The target is the SsrA-binding protein of an unclassified Rickettsia, possibly just one domain of it.

Target sequence: MKLIAQNKKSQYNYFFELKIEVGIVLTGSEIKSIRNNGINIDNSYIAIQGYDVLLYHSHIKEYFFSSKFNHSPERIRNLLLHKKEIRNLSGKVNVKGYSLIPISVYFNNKNLVKVEIGLAKGKKLFDKRNIIKQRDWEREQNKLFKEKMRKENE

Starting binder sequence: SLDDEIFDVAEDLQEALQQNANGEIDLATIKRKYKKAKSLAEEFEEELEEEEAAGDGDGDDDDGEADRSYLSILKQKLANSGERIEELESQ

Predicted structure:
Amino acid sequence: MKLIAQNKKSQYNYFFELKIEVGIVLTGSEIKSIRNNGINIDNSYIAIQGYDVLLYHSHIKEYFFSSKFNHSPERIRNLLLHKKEIRNLSGKVNVKGYSLIPISVYFNNKNLVKVEIGLAKGKKLFDKRNIIKQRDWEREQNKLFKEKMRKENE
Amino acid sequence: SLDDEIFDVAEDLQEALQQNANGEIDLATIKRKYKKAKSLAEEFEEELEEEEAAGDGDGDDDDGEADRSYLSILKQKLANSGERIEELESQ
């Protein structure tokens, strides 16, 4: 296994009740970029919406040699989990004070990108998650505002 | 179980997409894996419809709803893979 990225705060700020390895849905340009530039997960968090498990704020630089099918660097990314895993995590993450965070990203023995995620509890995690969620909401509103202003000026 | 089979094939398809981006496998292999995953998703949907048509589904109703929700998510991920395949074909 070859480590690509580690969330440096994951071990110092949190108690992990559960850790699992999961898959991640990546575009071709993202896979190529990870090999050259890595991925940044320091501000990442994971949300479960029904059976959709979504990784927010993972940053993958655009791939220099992609011309038409490059990715948005902080695109929301799907994680691949078994039905039973999603059910288990969804029930546990609804308990006050628990959050789901990415711990590390690595190449497995088959040279495939995998993510280790963990169910975490901690006062610092709770505060940071709320701040990040508020920043996500603010960024989403700013994105819609900028898009609206660009269309009006064109 | 059939939902585990679909997951395994969907994961195998995602792995194949990564291997193709690495130059390790060709597009024809990905298309075969995609067709297999799609066929299994259709089979799972048919199994759920047969259980509903039997009228005695007699398992928990929550399990049936959860299975359809999970199938819907898997089908969405397969559709995204189909779009990726179309992009590769256009290159």

All structures and changes in binding described here are computed predictions, not measurements.

Trial 1 makes two mutations in the binder's first helix, E11L and A21R. Glu11 forms a salt bridge with the target's Lys114, and Ala21 rests against the target's Ile31. Following these mutations, the binder is predicted to hold the target less tightly than the starting design, which remains the incumbent, our best design so far. The variant has no reliably predicted placement, so its contacts cannot be read. Leucine cannot form the salt bridge, and arginine may be too large for alanine's place, but either could be responsible.

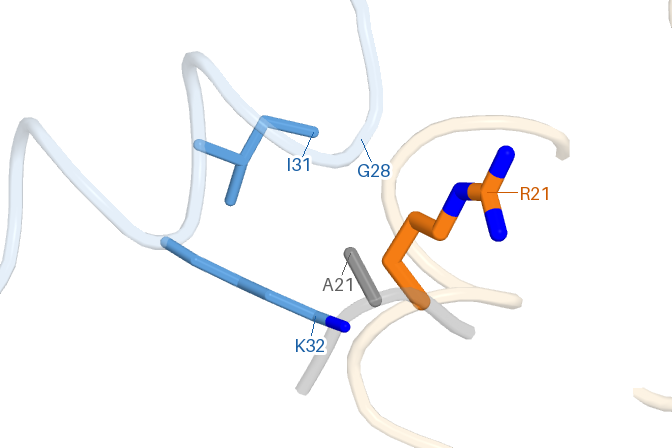
A21R near the target's Gly28, Ile31 and Lys32, with the old side chain gray, the new one orange and target residues blue. In every panel, a dashed line is a polar contact in that particular model; some don't hold up in repeat predictions, and the text doesn't count them.

Trial 2 changes helix 3 with D63E, D67S, S69Q and N80F. Asp63 grazes the target's Arg87, Asp67 pairs with its Lys83, Ser69 lies against its Tyr51, and Asn80 has no stable partner. The variant gains a great deal of predicted affinity and becomes the incumbent, carrying all four mutations forward.

The binder shifts, and Phe80 settles against the target's Val25, Leu26, Thr27 and Arg75. Gln69 stays on Tyr51, while Glu63 and Ser67 make no lasting contact. Covering a partly nonpolar surface with an aromatic ring is the likeliest source of the gain, although no variant tests N80F alone.

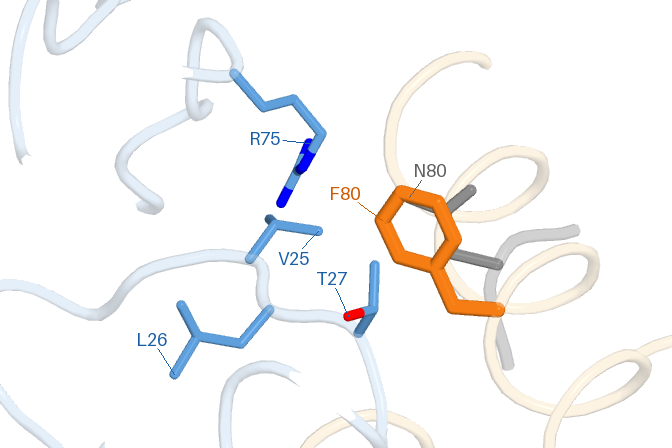
N80F with the target's Val25, Leu26, Thr27 and Arg75, the old binder overlaid on the new pose.

Trial 3 combines D3I and E15A in helix 1 with Y70N and E87D in helix 3. Asp3 pairs with the target's Lys83, Glu15 touches its Leu112, and Glu87 skims its residues 66 to 69. The binder's Tyr70 lies against Lys83 and hydrogen-bonds to the backbone of target Leu81 and Lys83. Given these mutations, the variant is expected to fall far short of the incumbent.

Ile3 and Ala15 keep their neighbors, though the salt bridge at position 3 is gone, and Asp87 hydrogen-bonds to target Ser67. Asn70 loses steady contact altogether. It is probably too short to do the tyrosine's job, making it the main suspect.

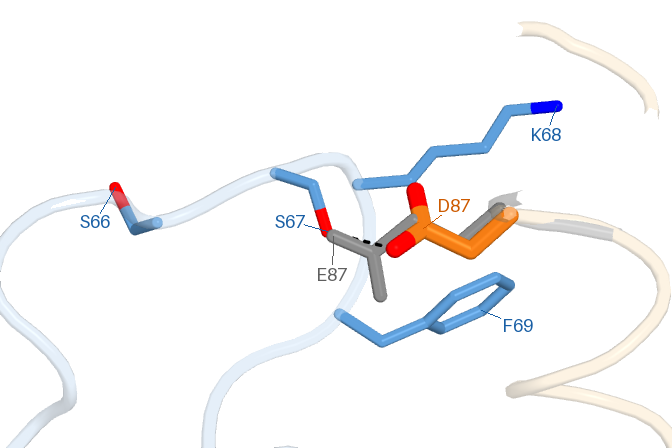
E87D beside the target's Ser66, Ser67, Lys68 and Phe69.

Trial 4 introduces F7Q, L17V, D62E and S81G. In helix 1, Phe7 covers the target's Leu80, Leu81 and His82, and Leu17 touches its Ile31. In helix 3, Asp62 meets target Tyr51, while Ser81 has no regular partner. With these mutations, the binder is expected to bind much less tightly, so the incumbent stays.

Gln7 hydrogen-bonds to the Leu81 backbone but leaves Leu80. Val17 makes only glancing contact, and Glu62 and Gly81 make none that persists. A polar side chain may be a poor substitute for a ring on this patch, and glycine may also destabilize the helix.

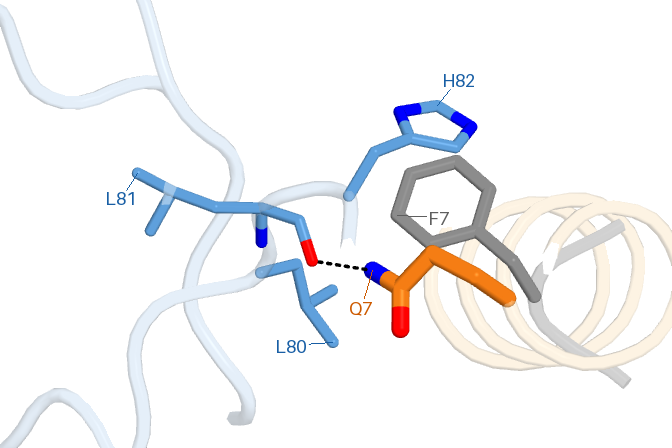
F7Q with the target's Leu80, Leu81 and His82.

Trial 5 pairs L17F with A66E. Leu17 sits on the target's Ile31, and Ala66, in helix 3, lies against its Tyr51 and Lys83. Adding these mutations should make binding much weaker, and neither is kept.

The binder moves, leaving Phe17 scarcely in reach of Ile31. Glu66 gains a hydrogen bond to Tyr51 and a salt bridge with target Arg87. Those attractive contacts do not explain the loss. Perhaps one of the larger side chains pushes the binder into a poorer fit.

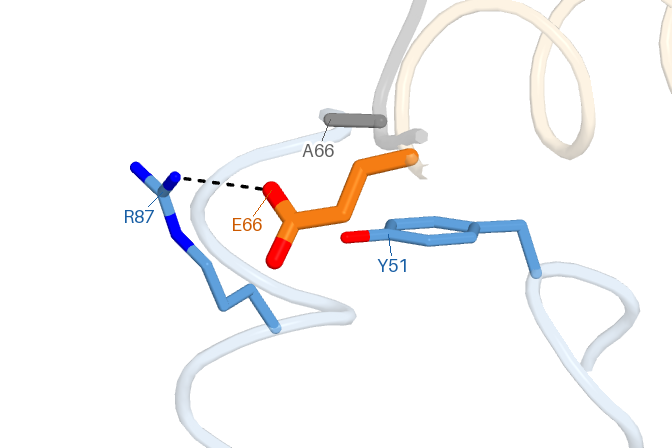
A66E with the target's Tyr51 and Arg87, the old binder overlaid on the new pose.

Trial 6 makes A21Y, F80L, E83M and E87Y. Ala21 touches the target's Ile31, and Phe80 covers its Val25, Leu26, Thr27 and Arg75. Further along helix 3, Glu83 rests on target Phe69, which Glu87 brushes. Following these mutations, the binder is predicted to bind far less tightly, and the incumbent stands.

Tyr21 spreads over the target's Gly28, Ile31 and Lys32, but the binder's Leu80 reaches only Thr27, and Met83 and Tyr87 find no stable partners. The result fits the idea that position 80 needs a broad ring, although bulk at position 21 may also hurt.

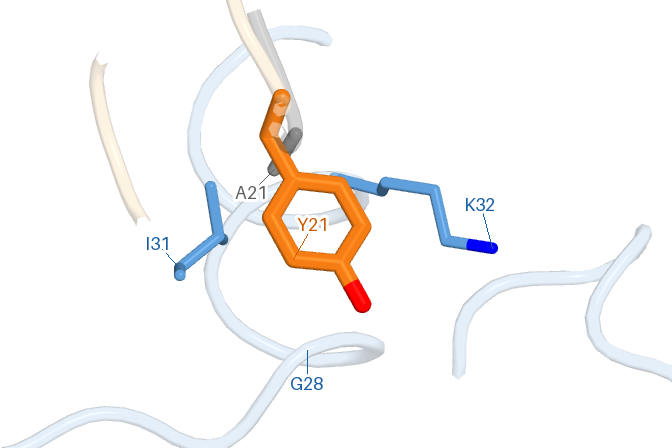
A21Y with the target's Gly28, Ile31 and Lys32.

Trial 7 brings A10V in helix 1 and I73S in helix 3. Ala10 has no steady contact, and Ile73 leans on the target's Leu80. The variant gains predicted affinity and becomes the incumbent, with both mutations retained.

Val10 only grazes Leu80. Ser73 lies against target Tyr51 and hydrogen-bonds to its backbone and to target Asp52. Elsewhere, the binder's Glu15 regains a salt bridge with target Lys114. A small hydroxyl-bearing side chain plausibly suits these polar partners better than isoleucine does, though Val10 may share the credit.

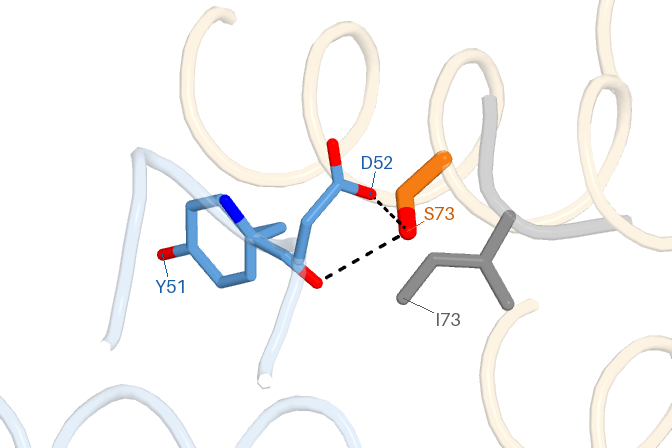
I73S with the target's Tyr51 and Asp52, the old binder overlaid on the new pose.

Trial 8 tests Q14M and R68K. Gln14, in helix 1, lies across the target's Val25 and Leu80, while Arg68, in helix 3, has no lasting contact. Given these mutations, the variant is expected to roughly equal the incumbent, which is kept.

Met14 touches the same two residues, and Lys68 remains unengaged. This suggests that Gln14 serves mainly as a flexible chain covering nonpolar surface, a role methionine can also fill.

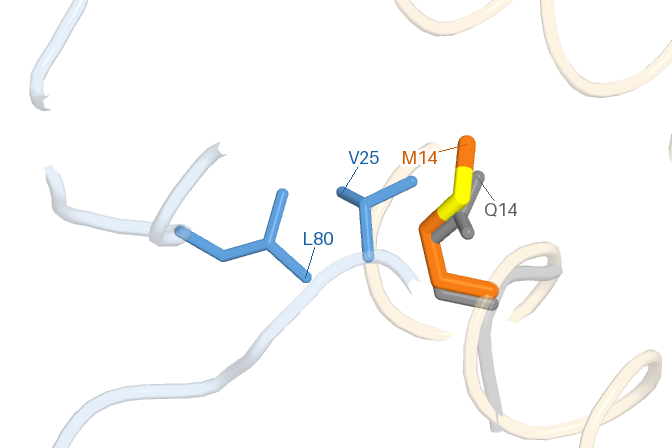
Q14M with the target's Val25 and Leu80.

Trial 9 makes I6A and K77M. Ile6, in helix 1, does not steadily touch the target. Lys77, in helix 3, runs along the target's Val25, Asn78 and Leu80 and forms a salt bridge with its Asp52. With these mutations, the binder is expected to bind about as tightly, and the incumbent is unchanged.

Ala6 also stays clear of the target. Met77 preserves the packing without the salt bridge, so lysine's hydrocarbon stem may matter more here than its charge.

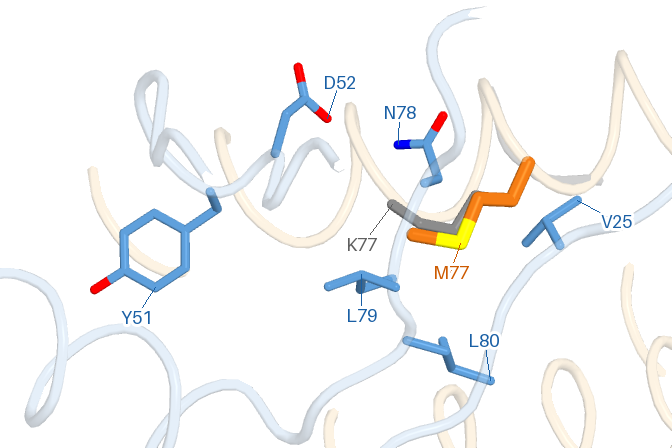
K77M among the target's Val25, Tyr51, Asp52, Asn78, Leu79 and Leu80.

Trial 10 combines K77M with L17V. Lys77 has the contacts just described, and Leu17 now only brushes the target's Ile31. Adding these mutations should make little difference to binding, and they are set aside.

Met77 again takes over the lysine's packing, while Val17 grazes target Leu26. Position 17 appears peripheral in this incumbent, which hints that the other mutations in trial 4 caused that loss.

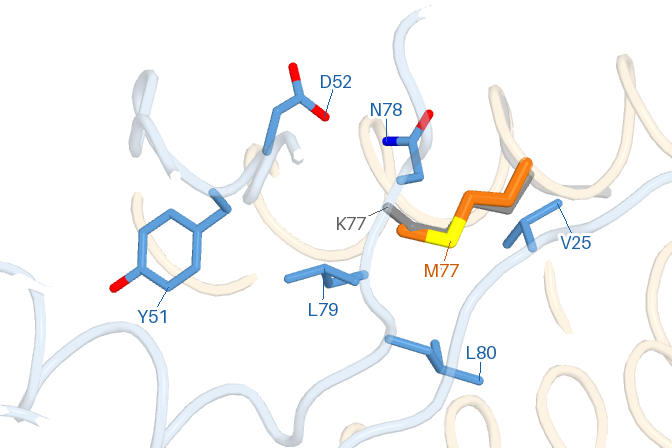
K77M with the target's Val25, Tyr51, Asp52 and residues 78 to 80.

Trial 11 introduces E11I, E24N, Q69E and Y70F. Glu11 pairs with the target's Lys114, Glu24 in a binder loop skims its Asn111, and Gln69 lies on its Tyr51. Tyr70 contacts the target's Tyr51, His82, Lys83 and Ile86, and hydrogen-bonds to the backbone of Leu81 and Lys83. Following these mutations, the binder is predicted to bind much less tightly, so the incumbent remains.

Phe70 keeps only Tyr51 and loses the backbone bonds. Ile11 trades the salt bridge for contact with target Leu80 and His82, while Asn24 and Glu69 make little or no contact. Phenylalanine is tyrosine without its hydroxyl, so that group may anchor the ring, though the lost salt bridge could also contribute.

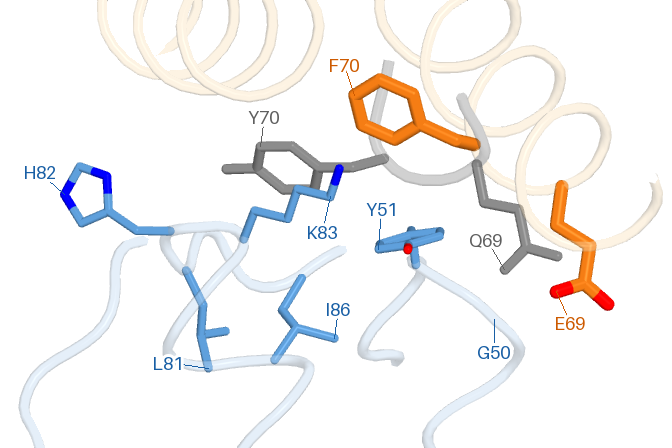
Y70F and Q69E with the target's Gly50, Tyr51, Leu81, His82, Lys83 and Ile86.

Trial 12 makes F7Y, E63D, Q76M and R84K. Phe7 covers the target's Leu80, Leu81 and His82. In helix 3, Glu63 now pairs with target Lys83 and Arg87, Gln76 grazes target Asp52, and Arg84 touches target Thr27. The variant roughly keeps its predicted affinity and does not replace the incumbent.

Tyr7 and Lys84 preserve their predecessors' contacts, Asp63 retains the bridge to Arg87, and Met76 has no stable partner. The chemistry probably changes too little to matter, since a ring, an acid and a base each give way to their own kind.

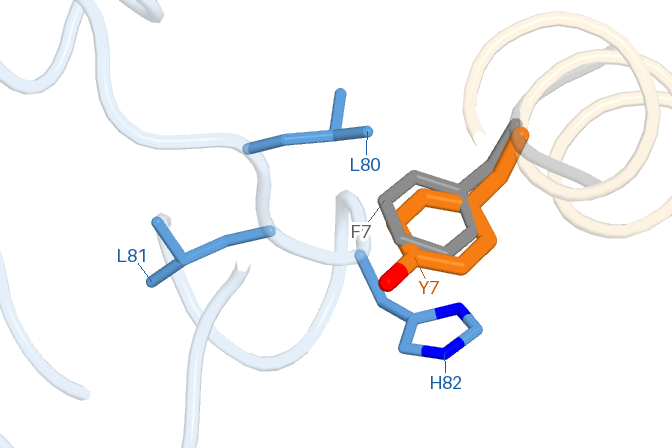
F7Y with the target's Leu80, Leu81 and His82.

Trial 13 combines D3Y, E11W, E15V and Y70W. Asp3 pairs with the target's Lys83, Glu11 and Glu15 both pair with its Lys114, and Tyr70 holds the backbone of its Leu81 and Lys83. Given these mutations, the variant is expected to fall well below the incumbent and is dropped.

Tyr3, Trp11 and Val15 all touch the target, but none can form a salt bridge. Trp70 has the tyrosine's packing partners without its backbone bonds. Extra nonpolar surface apparently cannot replace these polar interactions, though their separate contributions are unknown.

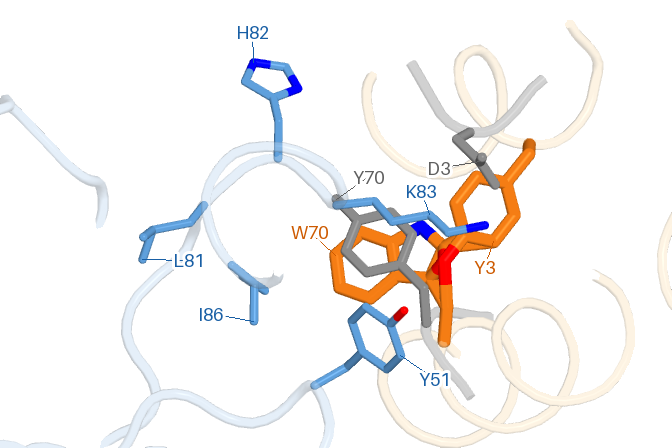
Y70W and D3Y with the target's Tyr51, Leu81, His82, Lys83 and Ile86.

Trial 14 tests Q14M, L17H, A66N and E87D. On the target, Gln14 contacts Val25 and Leu80, Leu17 brushes Ile31, Ala66 meets Tyr51 and Arg87, and Glu87 rests on Phe69. With these mutations, the binder is expected to bind about as tightly, leaving the incumbent in place.

Met14 and Asp87 keep the same partners, Asn66 stays on Tyr51, and His17 loses contact. Position 66 seems to accept a modest neutral side chain, and E87D now looks an unlikely cause of the loss in trial 3.

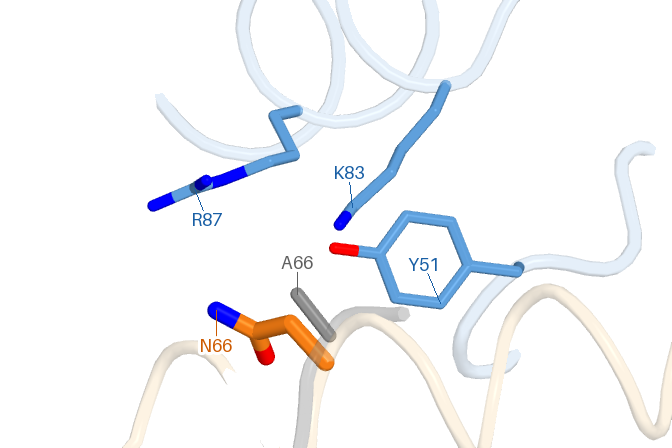
A66N with the target's Tyr51, Lys83 and Arg87.

Trial 15 makes F7L, Q14R, R84M and E87D. Phe7 lies on the target's Leu80, Leu81 and His82, Gln14 on its Val25 and Leu80, Arg84 on its Thr27, and Glu87 on its Phe69. Adding these mutations should make binding much weaker, and the incumbent stays.

Leu7 no longer reaches Leu81, while Met84 and Asp87 keep their partners and Met84 adds target Leu26. Arg14 retains its packing and hydrogen-bonds to the backbone of target Ile24, but brings a positive charge close to target Lys114. That repulsion and the missing ring at position 7 are both plausible causes.

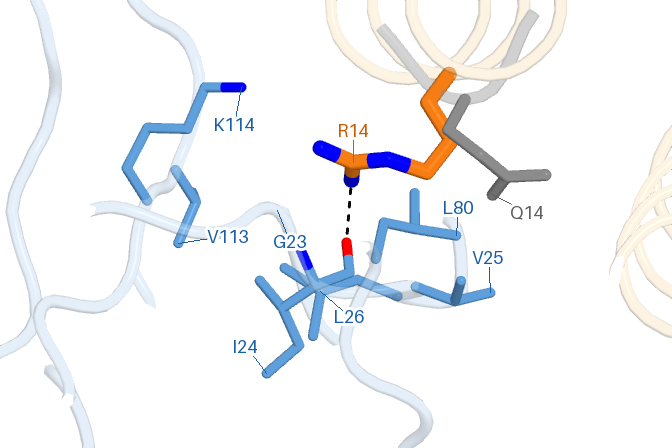
Q14R with the target's Ile24, Val25, Leu80, Lys114 and neighboring residues.

Trial 16 pairs D3N with E24Y. Asp3 forms a salt bridge with the target's Lys83, and Glu24 just reaches its Asn111. Following these mutations, the binder is predicted to bind about as tightly as the incumbent, which is retained.

Asn3 stays against Lys83 without the salt bridge, and Tyr24 remains marginal. The charge at position 3 thus seems dispensable, pointing to other causes for the losses in trials 3 and 13.

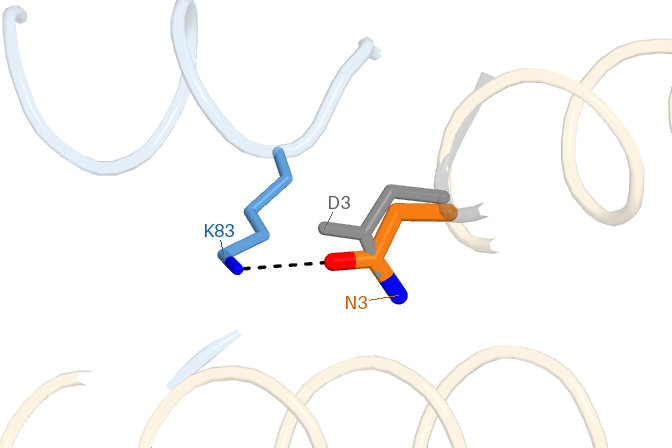
D3N beside the target's Lys83.

The best design overall is the one from trial 7. It carries A10V, D63E, D67S, S69Q, I73S and N80F, and is predicted to bind far more tightly than the starting design, with a confidently modelled interface.

Final binder sequence: SLDDEIFDVVEDLQEALQQNANGEIDLATIKRKYKKAKSLAEEFEEELEEEEAAGDGDGDDDEGEASRQYLSSLKQKLAFSGERIEELESQ

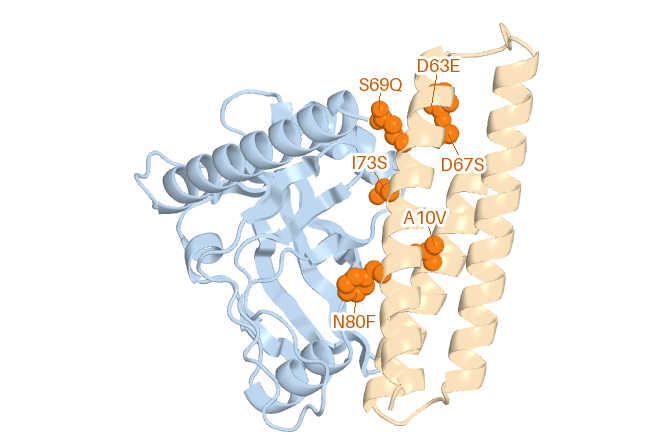
The final complex, with the target pale blue, the binder pale orange and the side chains that differ from the start as orange spheres.

For this target, the predictions favor a binder whose first and third helices present three aromatic side chains: phenylalanine or tyrosine at 7 over target Leu80 to His82, tyrosine at 70 bonding to the backbone of target Leu81 and Lys83, and phenylalanine at 80 over target Val25, Thr27 and Arg75. They also favor serine at 73 beside target Tyr51 and Asp52, and acids at 11 and 15 facing target Lys114. Long, flexible side chains suit the surface around target Val25 and Leu80, with glutamine or methionine at 14 and lysine or methionine at 77. Binder positions 3, 17, 24 and 87 accept at least some substitutions.

The predictions argue against replacing Tyr70, even with another ring, removing the rings at 7 or 80, and making position 11 nonpolar. Positive charge at 14, bulk at 21 and glutamate at 66 are also suspect. Because every trial changes several residues together, each of these preferences is an inference from combined mutations.